Researcher: The target is a bacterial aminomethyltransferase C-terminal domain-containing protein: MQGVQMAGKRLPLPGTKVYVEGREVGEVSSGVFSPMLDCGIAFAFVDSSIPLGTPCTLELRGRHEPATIVSKRFLKKAKS

The starting antibody Fv, numbered sequentially along each chain, is: VH: EVQLQESGPSLVKPSQTLSLTCSVTGVSISNYISNWIRKFPGNKFEYMGYIFSSGNAYYNPSLKSRISFTRDTSKNQFYLKLNSVTTEDTATYYCAIESAYIWGAGTTVTVSS VL: DVVMTQSPVSLPVSLGDQASISCRSSQSLEYYNGVNYLHWFLQKPGQSPKLLIYKGSNRASGVPDRFSGSGSGTDFTFKISRVEAEDLGVYFCFQYMAEPFTFGGGTKLEIK

Computed backbone of the complex, before any changes:
């Protein structure tokens, strides 16, 4: 399990698909807004071969939404 | 080896529906975004839209009222329907997967009376 | 829509010359992590487009190192350090930052 940092403030729902360059690589387990980062963040199951910092997109309401693969430790600090 | 192949009619009459099939081998389309792109005479490309691996589709607003995408993951195929065609829809149609990294060979469709 | 402007429209060269193609977008293609959502393709007559450069500067698999891409934001450059006969065709830039994704108008590389 890794994390996703959204470019914007939208919160992905559980089950939201994560893509790298049009390939499905994972799925969101939970999302929350981070006041510290002023953006949406999420825990996600992501293919472990994907490096941290990799740009990704999430499927939100029929559109791609930009994000970045981050470590779960980073997300835990940013959550509150 | 990943391969994509477009199939469908080469000639369609105005006002009819154009239906194209993309057949994929080497990967499962259930794991990839699937794309339709066309090239008009004169080297002008138009990105028609895409299908998420979930099955949800995005359509270029220029085509939204006329276009639909479907797929059959058991056959590893995805499909284009374009309604109410005119001669301006004459183009070479390509399917592609990923972020347009891998393209099919293209199929030329002429819309003519 | 993001407008992609390529120049020149036609680029006559001699074999062995350096070639340079410009692509400008009407909005930034750079993501917050420095990644640019821009591809360069070559389409030879009778063939489908072939990806040469992805994410602005990365060569695709099997692409010779004489091909390069550079730039960021709204201004991108594609270069061939020494043109060979097999490089002739029409080059396109393509943005996939903002839907609908759009292509440049093409640059025809041809022998003078």
């Amino acid at each position: 399990m890794q994390g996703v940092q959204m470019a914007g403030k939208r919160l992905p729902l559980p089950g939201t698909k994560v893509y790298v360059e049009g390939r499905e690589v994972g799925e969101v387990s939970s999302g929350v807004f981070s006041p510290m980062l002023d953006c949406g963040i999420a825990f996600a199951f992501v293919d472990s071969s994907i490096p941290l910092g990799t740009p990704c997109t999430l499927e939100l309401r029929g559109r791609h939404e930009p994000a970045t693969i981050v470590s779960k430790r980073f997300l835990k600090k940013a959550k509150s | 080896e990943v391969q994509l192949q477009e199939s469908g009619p080469s000639l369609v009459k105005p006002s009819q529906t154009l239906s194209l099939t993309c057949s994929v081998t080497g990967v499962s389309i259930s794991n990839y975004i699937s794309n339709w792109i066309r090239k008009f005479p004169g080297n002008k490309f138009e990105y028609m839209g895409y299908i998420f691996s979930s099955g949800n589709a995005y359509y270029n607003p220029s085509l939204k009222s006329r276009i639909s995408f479907t797929r059959d993951t058991s056959k590893n195929q995805f499909y284009l329907k374009l309604n109410s065609v005119t001669t301006e829809d004459t183009a070479t149609y390509y399917c592609a997967i990923e972020s347009a990294y891998i393209w099919g060979a293209g199929t030329t469709v002429t819309v003519s009376s | 829509d993001v407008v992609m402007t390529q120049s020149p429209v036609s680029l006559p060269v001699s074999l062995g010359d350096q070639a340079s193609i410009s692509c400008r977008s009407s909005q930034s293609l750079e993501y917050y992590n420095g990644v640019n959502y821009l591809h360069w393709f070559l389409q030879k007559p009778g063939q489908s487009p072939k990806l040469l450069i992805y994410k602005g500067s990365n060569r695709a698999s099997g692409v010779p190192d004489r091909f390069s891409g550079s730039g960021s934001g709204t201004d991108f450059t594609f270069k061939i350090s020494r043109v060979e006969a097999e490089d002739l065709g029409v080059y396109f830039c393509f943005q996939y930052m903002a839907e609908p994704f759009t292509f440049g108008g093409g640059t025809k590389l041809e022998i003078k």

Modeller: All structures and binding changes here are computed predictions, not laboratory measurements.

Researcher: What does heavy Y50E + light E99G do, in CDR-H2 and CDR-L3?

Modeller: Predicted affinity falls. Neither this design nor the starting parent docks in a reliable position, so contacts cannot explain why.

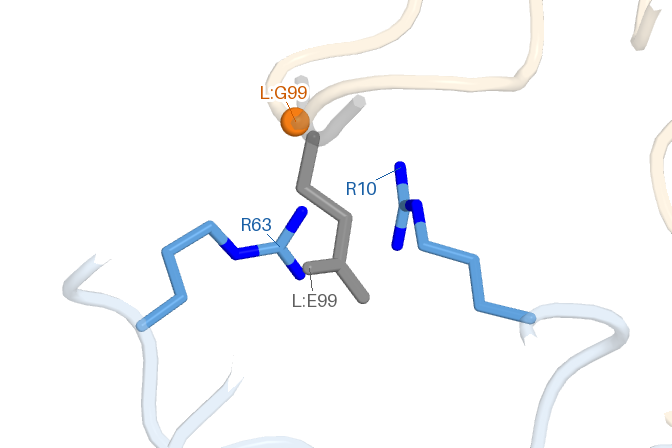
Light E99G near target Arg10 and Arg63, with the old binder overlaid on the new pose, the old side chain gray, the new orange and target residues blue. Only one of the repeated predictions is pictured each time, with dashes for its possible hydrogen bonds; a bond that most other predictions lack is treated as absent in the text.

Researcher: And heavy S99A, in CDR-H3?

Modeller: Predicted affinity is about the same, and the parent stays. Ala99 rests against target Glu21 and forms a backbone-to-backbone hydrogen bond with it, which needs no serine hydroxyl. The parent's placement is too uncertain for comparison.

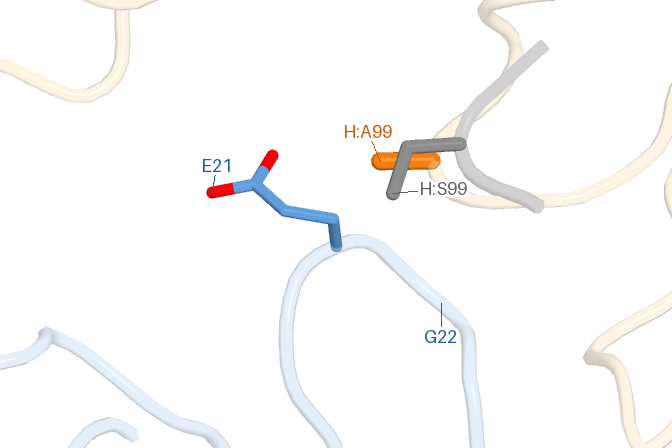
Heavy S99A with target Glu21 and Gly22.

Researcher: What about heavy Y50E + heavy S99N?

Modeller: This design is predicted to bind more weakly, again without a dependable pose. Both designs with heavy Glu50 fare worse, though neither isolates it.

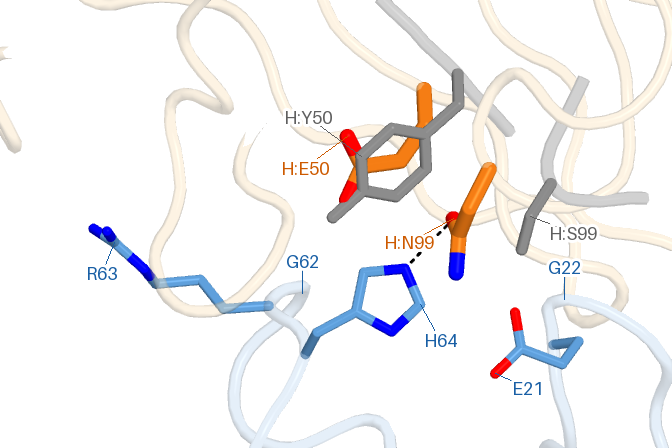
Heavy S99N and Y50E with target Glu21, Gly22, Gly62, Arg63 and His64.

Researcher: How does heavy Y50N do?

Modeller: Predicted affinity rises sharply, and this becomes the parent. A defined pose emerges, with Asn50 hydrogen bonding to target His64. A compact, neutral amide probably suits this spot better than a bulky ring or an acid.

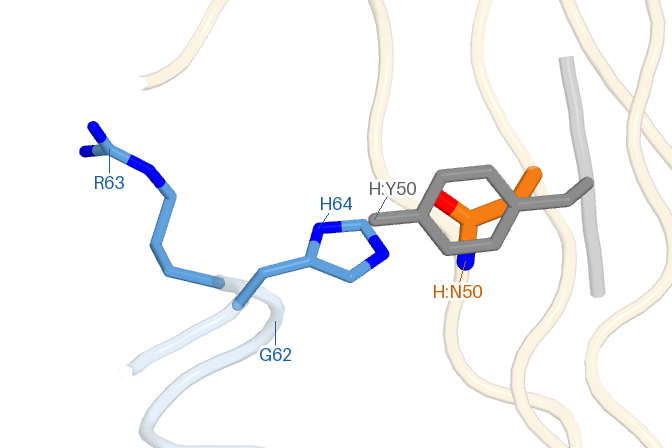
Heavy Y50N with target Gly62, Arg63 and His64.

Researcher: What happens with heavy S53Y + light Y32M, in CDR-H2 and CDR-L1?

Modeller: Predicted affinity drops steeply, and the pose becomes uncertain. In the parent, heavy Ser53 nestles against target Tyr19 and hydrogen bonds to it and Glu24, while light Tyr32 lies against target Gln5. Tyrosine may be too large at heavy 53, but either mutation could be responsible.

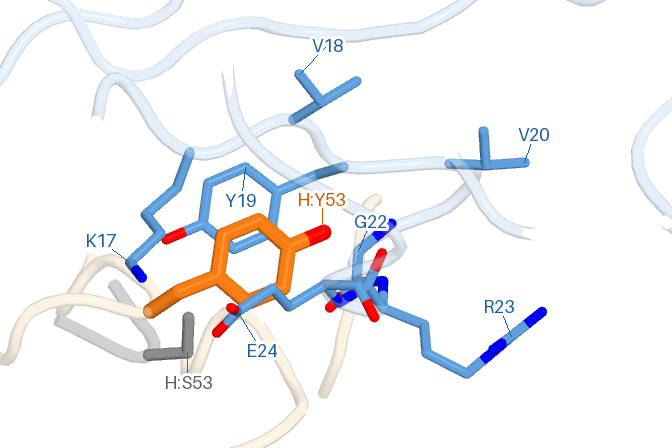
Heavy S53Y, overlaid on the parent's pose, with target Lys17 through Val20 and Gly22 through Glu24.

Researcher: And heavy S30K, in CDR-H1, + light E99Y?

Modeller: The pair is predicted to be very harmful, leaving no reliable pose. Heavy Ser30 only grazes target Glu24, whereas light Glu99 forms a salt bridge with target Arg63 and hydrogen bonds to the His64 side chain and backbone. Losing that acid seems the likelier cause.

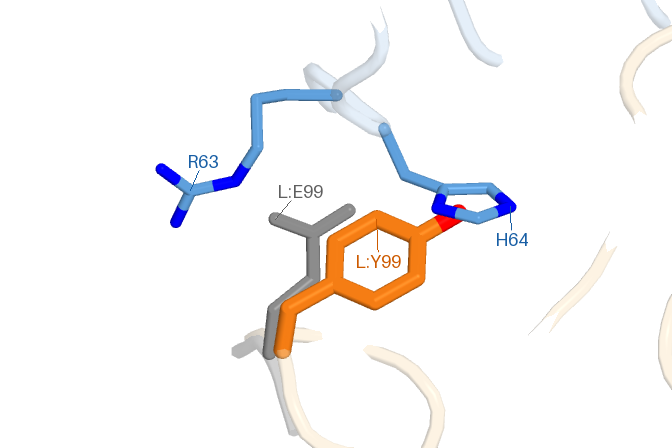
Light E99Y, overlaid on the parent's pose, with target Arg63 and His64.

Researcher: What about heavy N31K + heavy E98N, in CDR-H1 and CDR-H3?

Modeller: Predicted affinity increases, and both mutations carry forward. Lys31 keeps the backbone hydrogen bond to target Glu24, Asn98 still only skims target Glu21, and heavy Tyr101 loses its hydrogen bond to Glu21. Those contacts don't explain the gain, but a more positive binder may suit these glutamates.

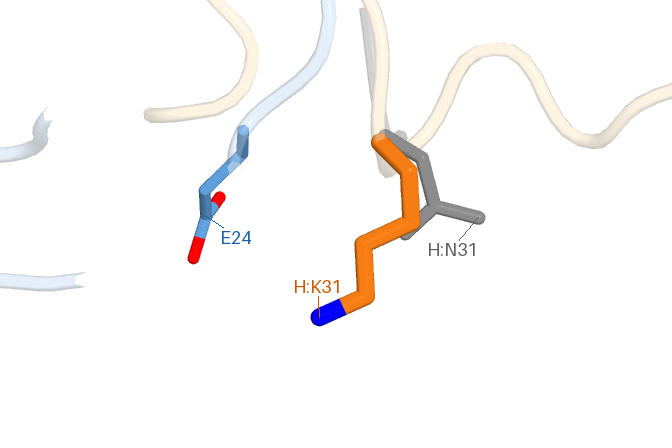
Heavy N31K with target Glu24.

Researcher: How does heavy S53K fare?

Modeller: It is predicted to bind far more weakly, with no settled pose. Although target Glu24 offers an opposite charge, lysine probably cannot fit where serine bonds to it and Tyr19. That agrees with the earlier Tyr53 design.

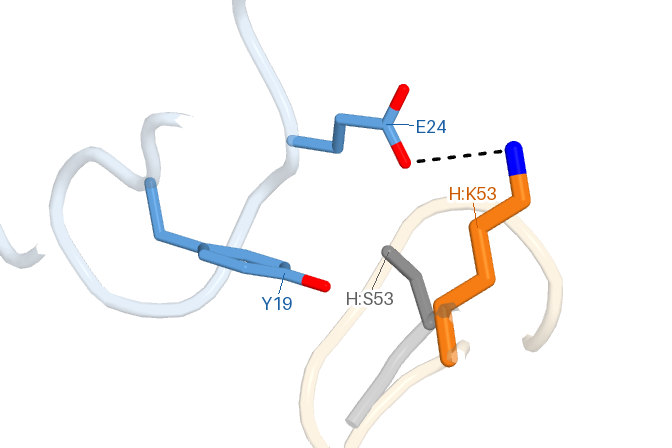
Heavy S53K with target Tyr19 and Glu24.

Researcher: And heavy K31Y + light V35Y, in the first CDR of each chain?

Modeller: The pair is predicted to be harmless but no real help, so the parent stays. Heavy 31 still bonds to target Glu24 through its backbone, and light 35 still rests on target Pro55. Both positions appear tolerant, and a positive charge at heavy 31 looks dispensable.

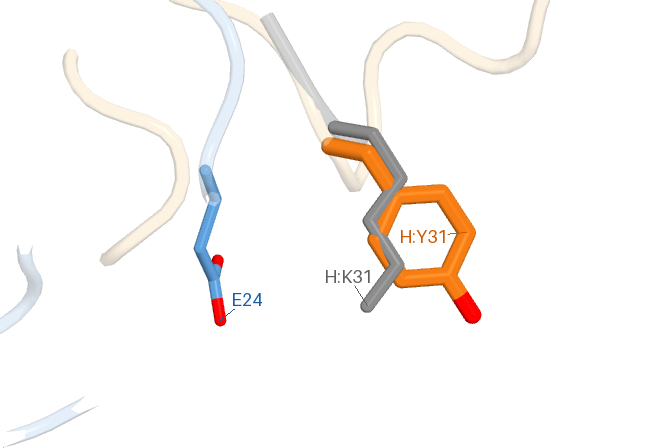
Heavy K31Y with target Glu24.

Researcher: What does heavy F52Y, in CDR-H2, + heavy N98F do?

Modeller: Predicted affinity decreases. Phe52 lies against target Tyr19, Glu59, Gly62, Arg63 and His64. Tyr52 adds a hydrogen bond to the His64 backbone but loses Arg63, and light Glu99 loses a bond to His64. Phe98 makes only glancing contact, while heavy Tyr101 regains its bond to target Glu21. The added hydroxyl may disturb a snug site, though it is not isolated.

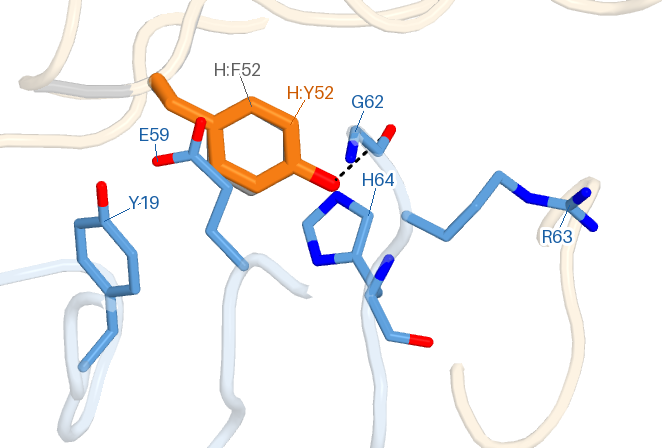
Heavy F52Y with target Tyr19, Glu59, Gly62, Arg63 and His64.

Researcher: What about light Y37M, in CDR-L1, + light E99Q?

Modeller: Predicted affinity falls a long way. Tyr37 lies on target Pro66 and hydrogen bonds to the Ala67 backbone, while Met37 makes no lasting contact. Neutral Gln99 keeps the bond to target His64's backbone but loses its side-chain bond and the Arg63 salt bridge. Heavy Tyr58 also leaves Arg63. Either mutation could account for the drop.

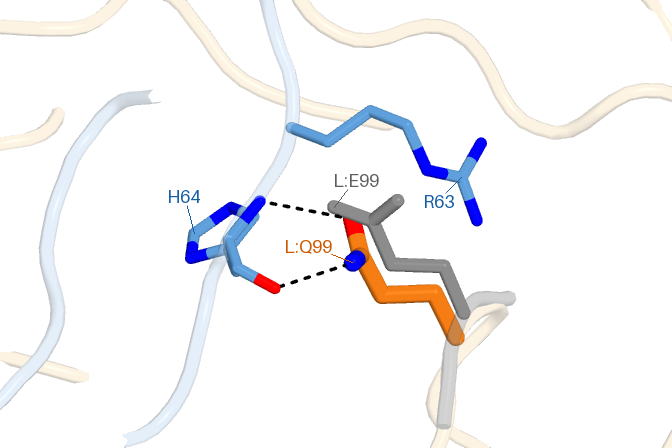
Light E99Q with target Arg63 and His64.

Researcher: And heavy K31S + light Y31S, in CDR-L1?

Modeller: This design is predicted to bind more weakly. Heavy Ser31 keeps the backbone bond to target Glu24, so suspicion falls on the light chain. There, Tyr31 hydrogen bonds to the backbone of target Gln5, Met6 and Ala7 and leans on Met6, Ala7 and Ala67. Serine holds none of these, presumably being too short.

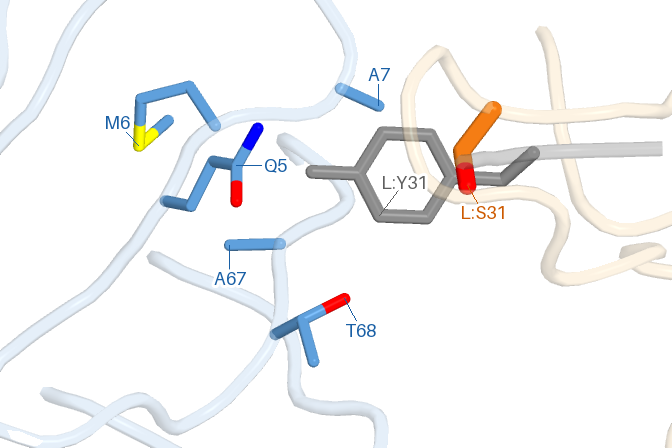
Light Y31S with target Gln5, Met6, Ala7, Ala67 and Thr68.

Researcher: How about heavy Y58D + light F101N, in CDR-H2 and CDR-L3?

Modeller: Together they are predicted to be harmful. Both original rings press against target His64, and neither replacement does. Light Glu99 also loses a bond to it. New salt bridges, from heavy Asp58 to target Arg63 and light Lys55 to target Glu21, apparently cannot make up for that aromatic packing.

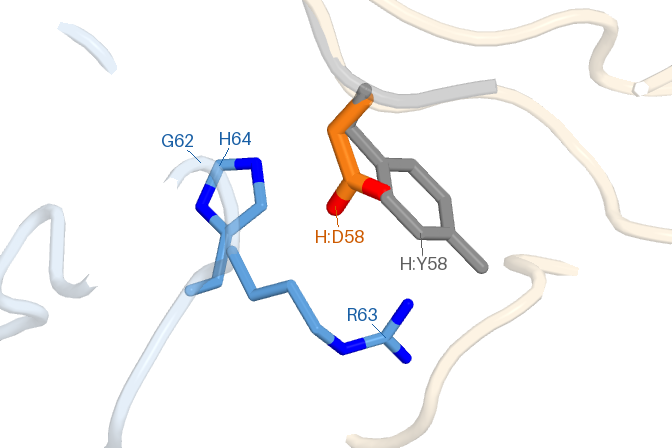
Heavy Y58D with target Gly62, Arg63 and His64.

Researcher: What happens with heavy Y32N, in CDR-H1, + heavy F52L?

Modeller: Predicted affinity decreases greatly, and no clear pose remains. In the parent, Tyr32 lies against target Arg23 and Phe52 spans the patch from target Tyr19 to His64. Smaller side chains probably cannot replace those flat faces, though their separate costs are unknown.

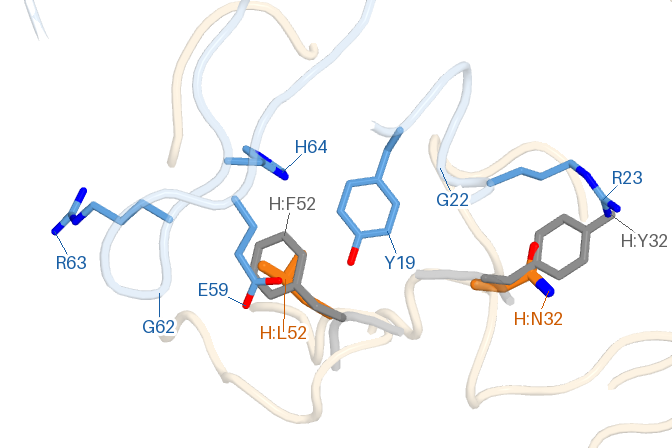
Heavy F52L and Y32N with target Tyr19, Gly22, Arg23, Glu59, Gly62, Arg63 and His64.

Researcher: And heavy Y32Q + light F101S?

Modeller: This is predicted to bind much more weakly. Heavy Gln32 merely brushes target Gly22 and Arg23, light Ser101 loses hold of target His64, and heavy Tyr58 slips off Arg63 and His64. Removing rings again looks costly.

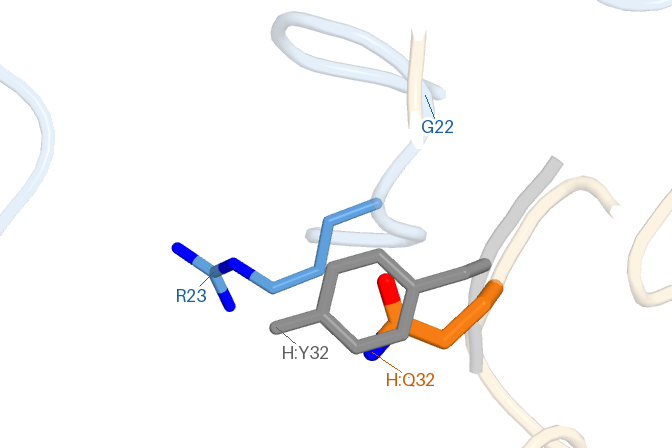
Heavy Y32Q with target Gly22 and Arg23.

Researcher: What does heavy N56G, in CDR-H2, + light E99D do?

Modeller: Predicted affinity rises, making this the parent. Heavy Gly56 gives up a hydrogen bond to target Glu59. Light Asp99 keeps its bonds to target His64 but loses the Arg63 salt bridge, so that bridge seems inessential. Meanwhile, heavy Tyr101 hydrogen bonds to target Glu21 and light Lys55 forms a salt bridge with it. A shorter acid or a more flexible loop may let the binder settle better, but the credit cannot be divided.

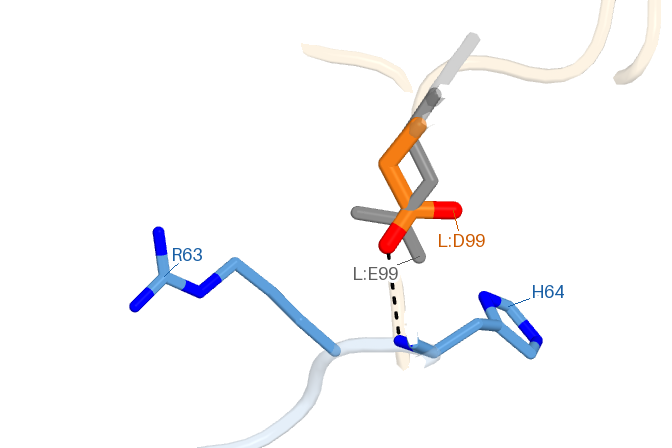
Light E99D with target Arg63 and His64.

Researcher: What about heavy I33V, in CDR-H1, + light Y32F?

Modeller: Predicted affinity falls. Heavy Val33 keeps isoleucine's contacts with target Tyr19 and Gly22. Light Phe32 stays on target Gln5 and Thr68 but loses Val70, and nearby light Tyr37 loses its bond to the target Ala67 backbone. The missing hydroxyl may matter, though valine could contribute too.

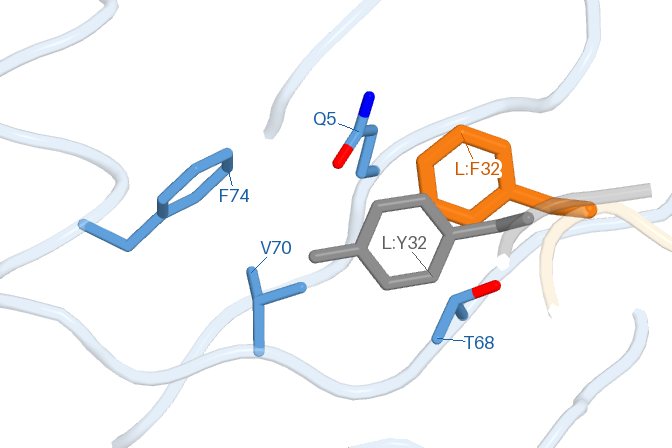
Light Y32F with target Gln5, Thr68, Val70 and Phe74.

Researcher: And heavy N50Y?

Modeller: The reversal is predicted to be very harmful. Tyr50 lies against target His64 and bonds to its backbone, replacing asparagine's bond to the side chain. Heavy Tyr58 loses His64, and light Tyr31 loses its bonds to the target Gln5 and Met6 backbone. The ring probably crowds the site and shifts the binder.

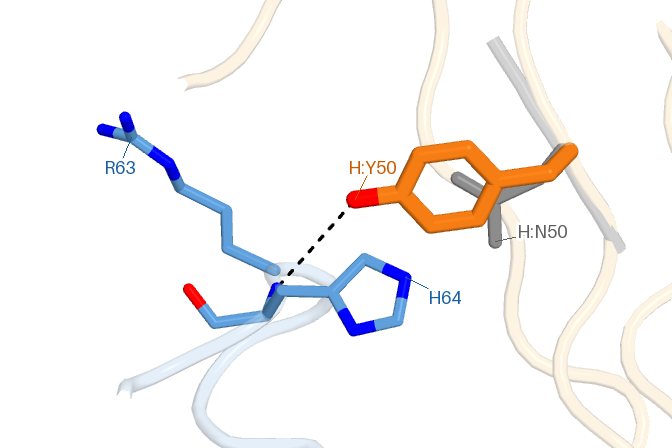
Heavy N50Y with target Arg63 and His64.

Researcher: Which design is best overall?

Modeller: The one with heavy N31K + heavy Y50N + heavy N56G + heavy E98N + light E99D. It is predicted to bind far more tightly than the start, with moderate confidence in its interface. Its sequence is: VH: EVQLQESGPSLVKPSQTLSLTCSVTGVSISKYISNWIRKFPGNKFEYMGNIFSSGGAYYNPSLKSRISFTRDTSKNQFYLKLNSVTTEDTATYYCAINSAYIWGAGTTVTVSS VL: DVVMTQSPVSLPVSLGDQASISCRSSQSLEYYNGVNYLHWFLQKPGQSPKLLIYKGSNRASGVPDRFSGSGSGTDFTFKISRVEAEDLGVYFCFQYMADPFTFGGGTKLEIK

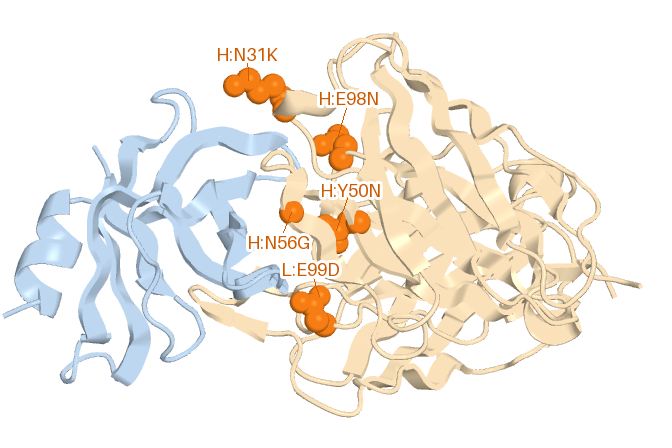
The whole final complex, target pale blue and binder pale orange, with side chains that differ from the start as orange spheres.

Researcher: What does this target want from a binder?

Modeller: The predictions favor surrounding target His64 with compact hydrogen-bonding partners, heavy Asn50 and light Asp99, and with aromatic rings at heavy 52, heavy 58 and light 101. They favor a small serine at heavy 53 for target Tyr19 and Glu24, and a tyrosine at heavy 32 against Arg23. Light tyrosines 31, 32 and 37 suit the surface spanning target Gln5 to Ala7 and Pro66 to Val70, while heavy Tyr101 and light Lys55 engage Glu21. Heavy 31 and light 35 look flexible in what they accept.

The predictions argue against bulk at heavy 50 or 53, which has the clearest support from single mutations. From paired mutations, they also argue against removing the acid at light 99 or trading interface rings for smaller side chains, even when a salt bridge is gained.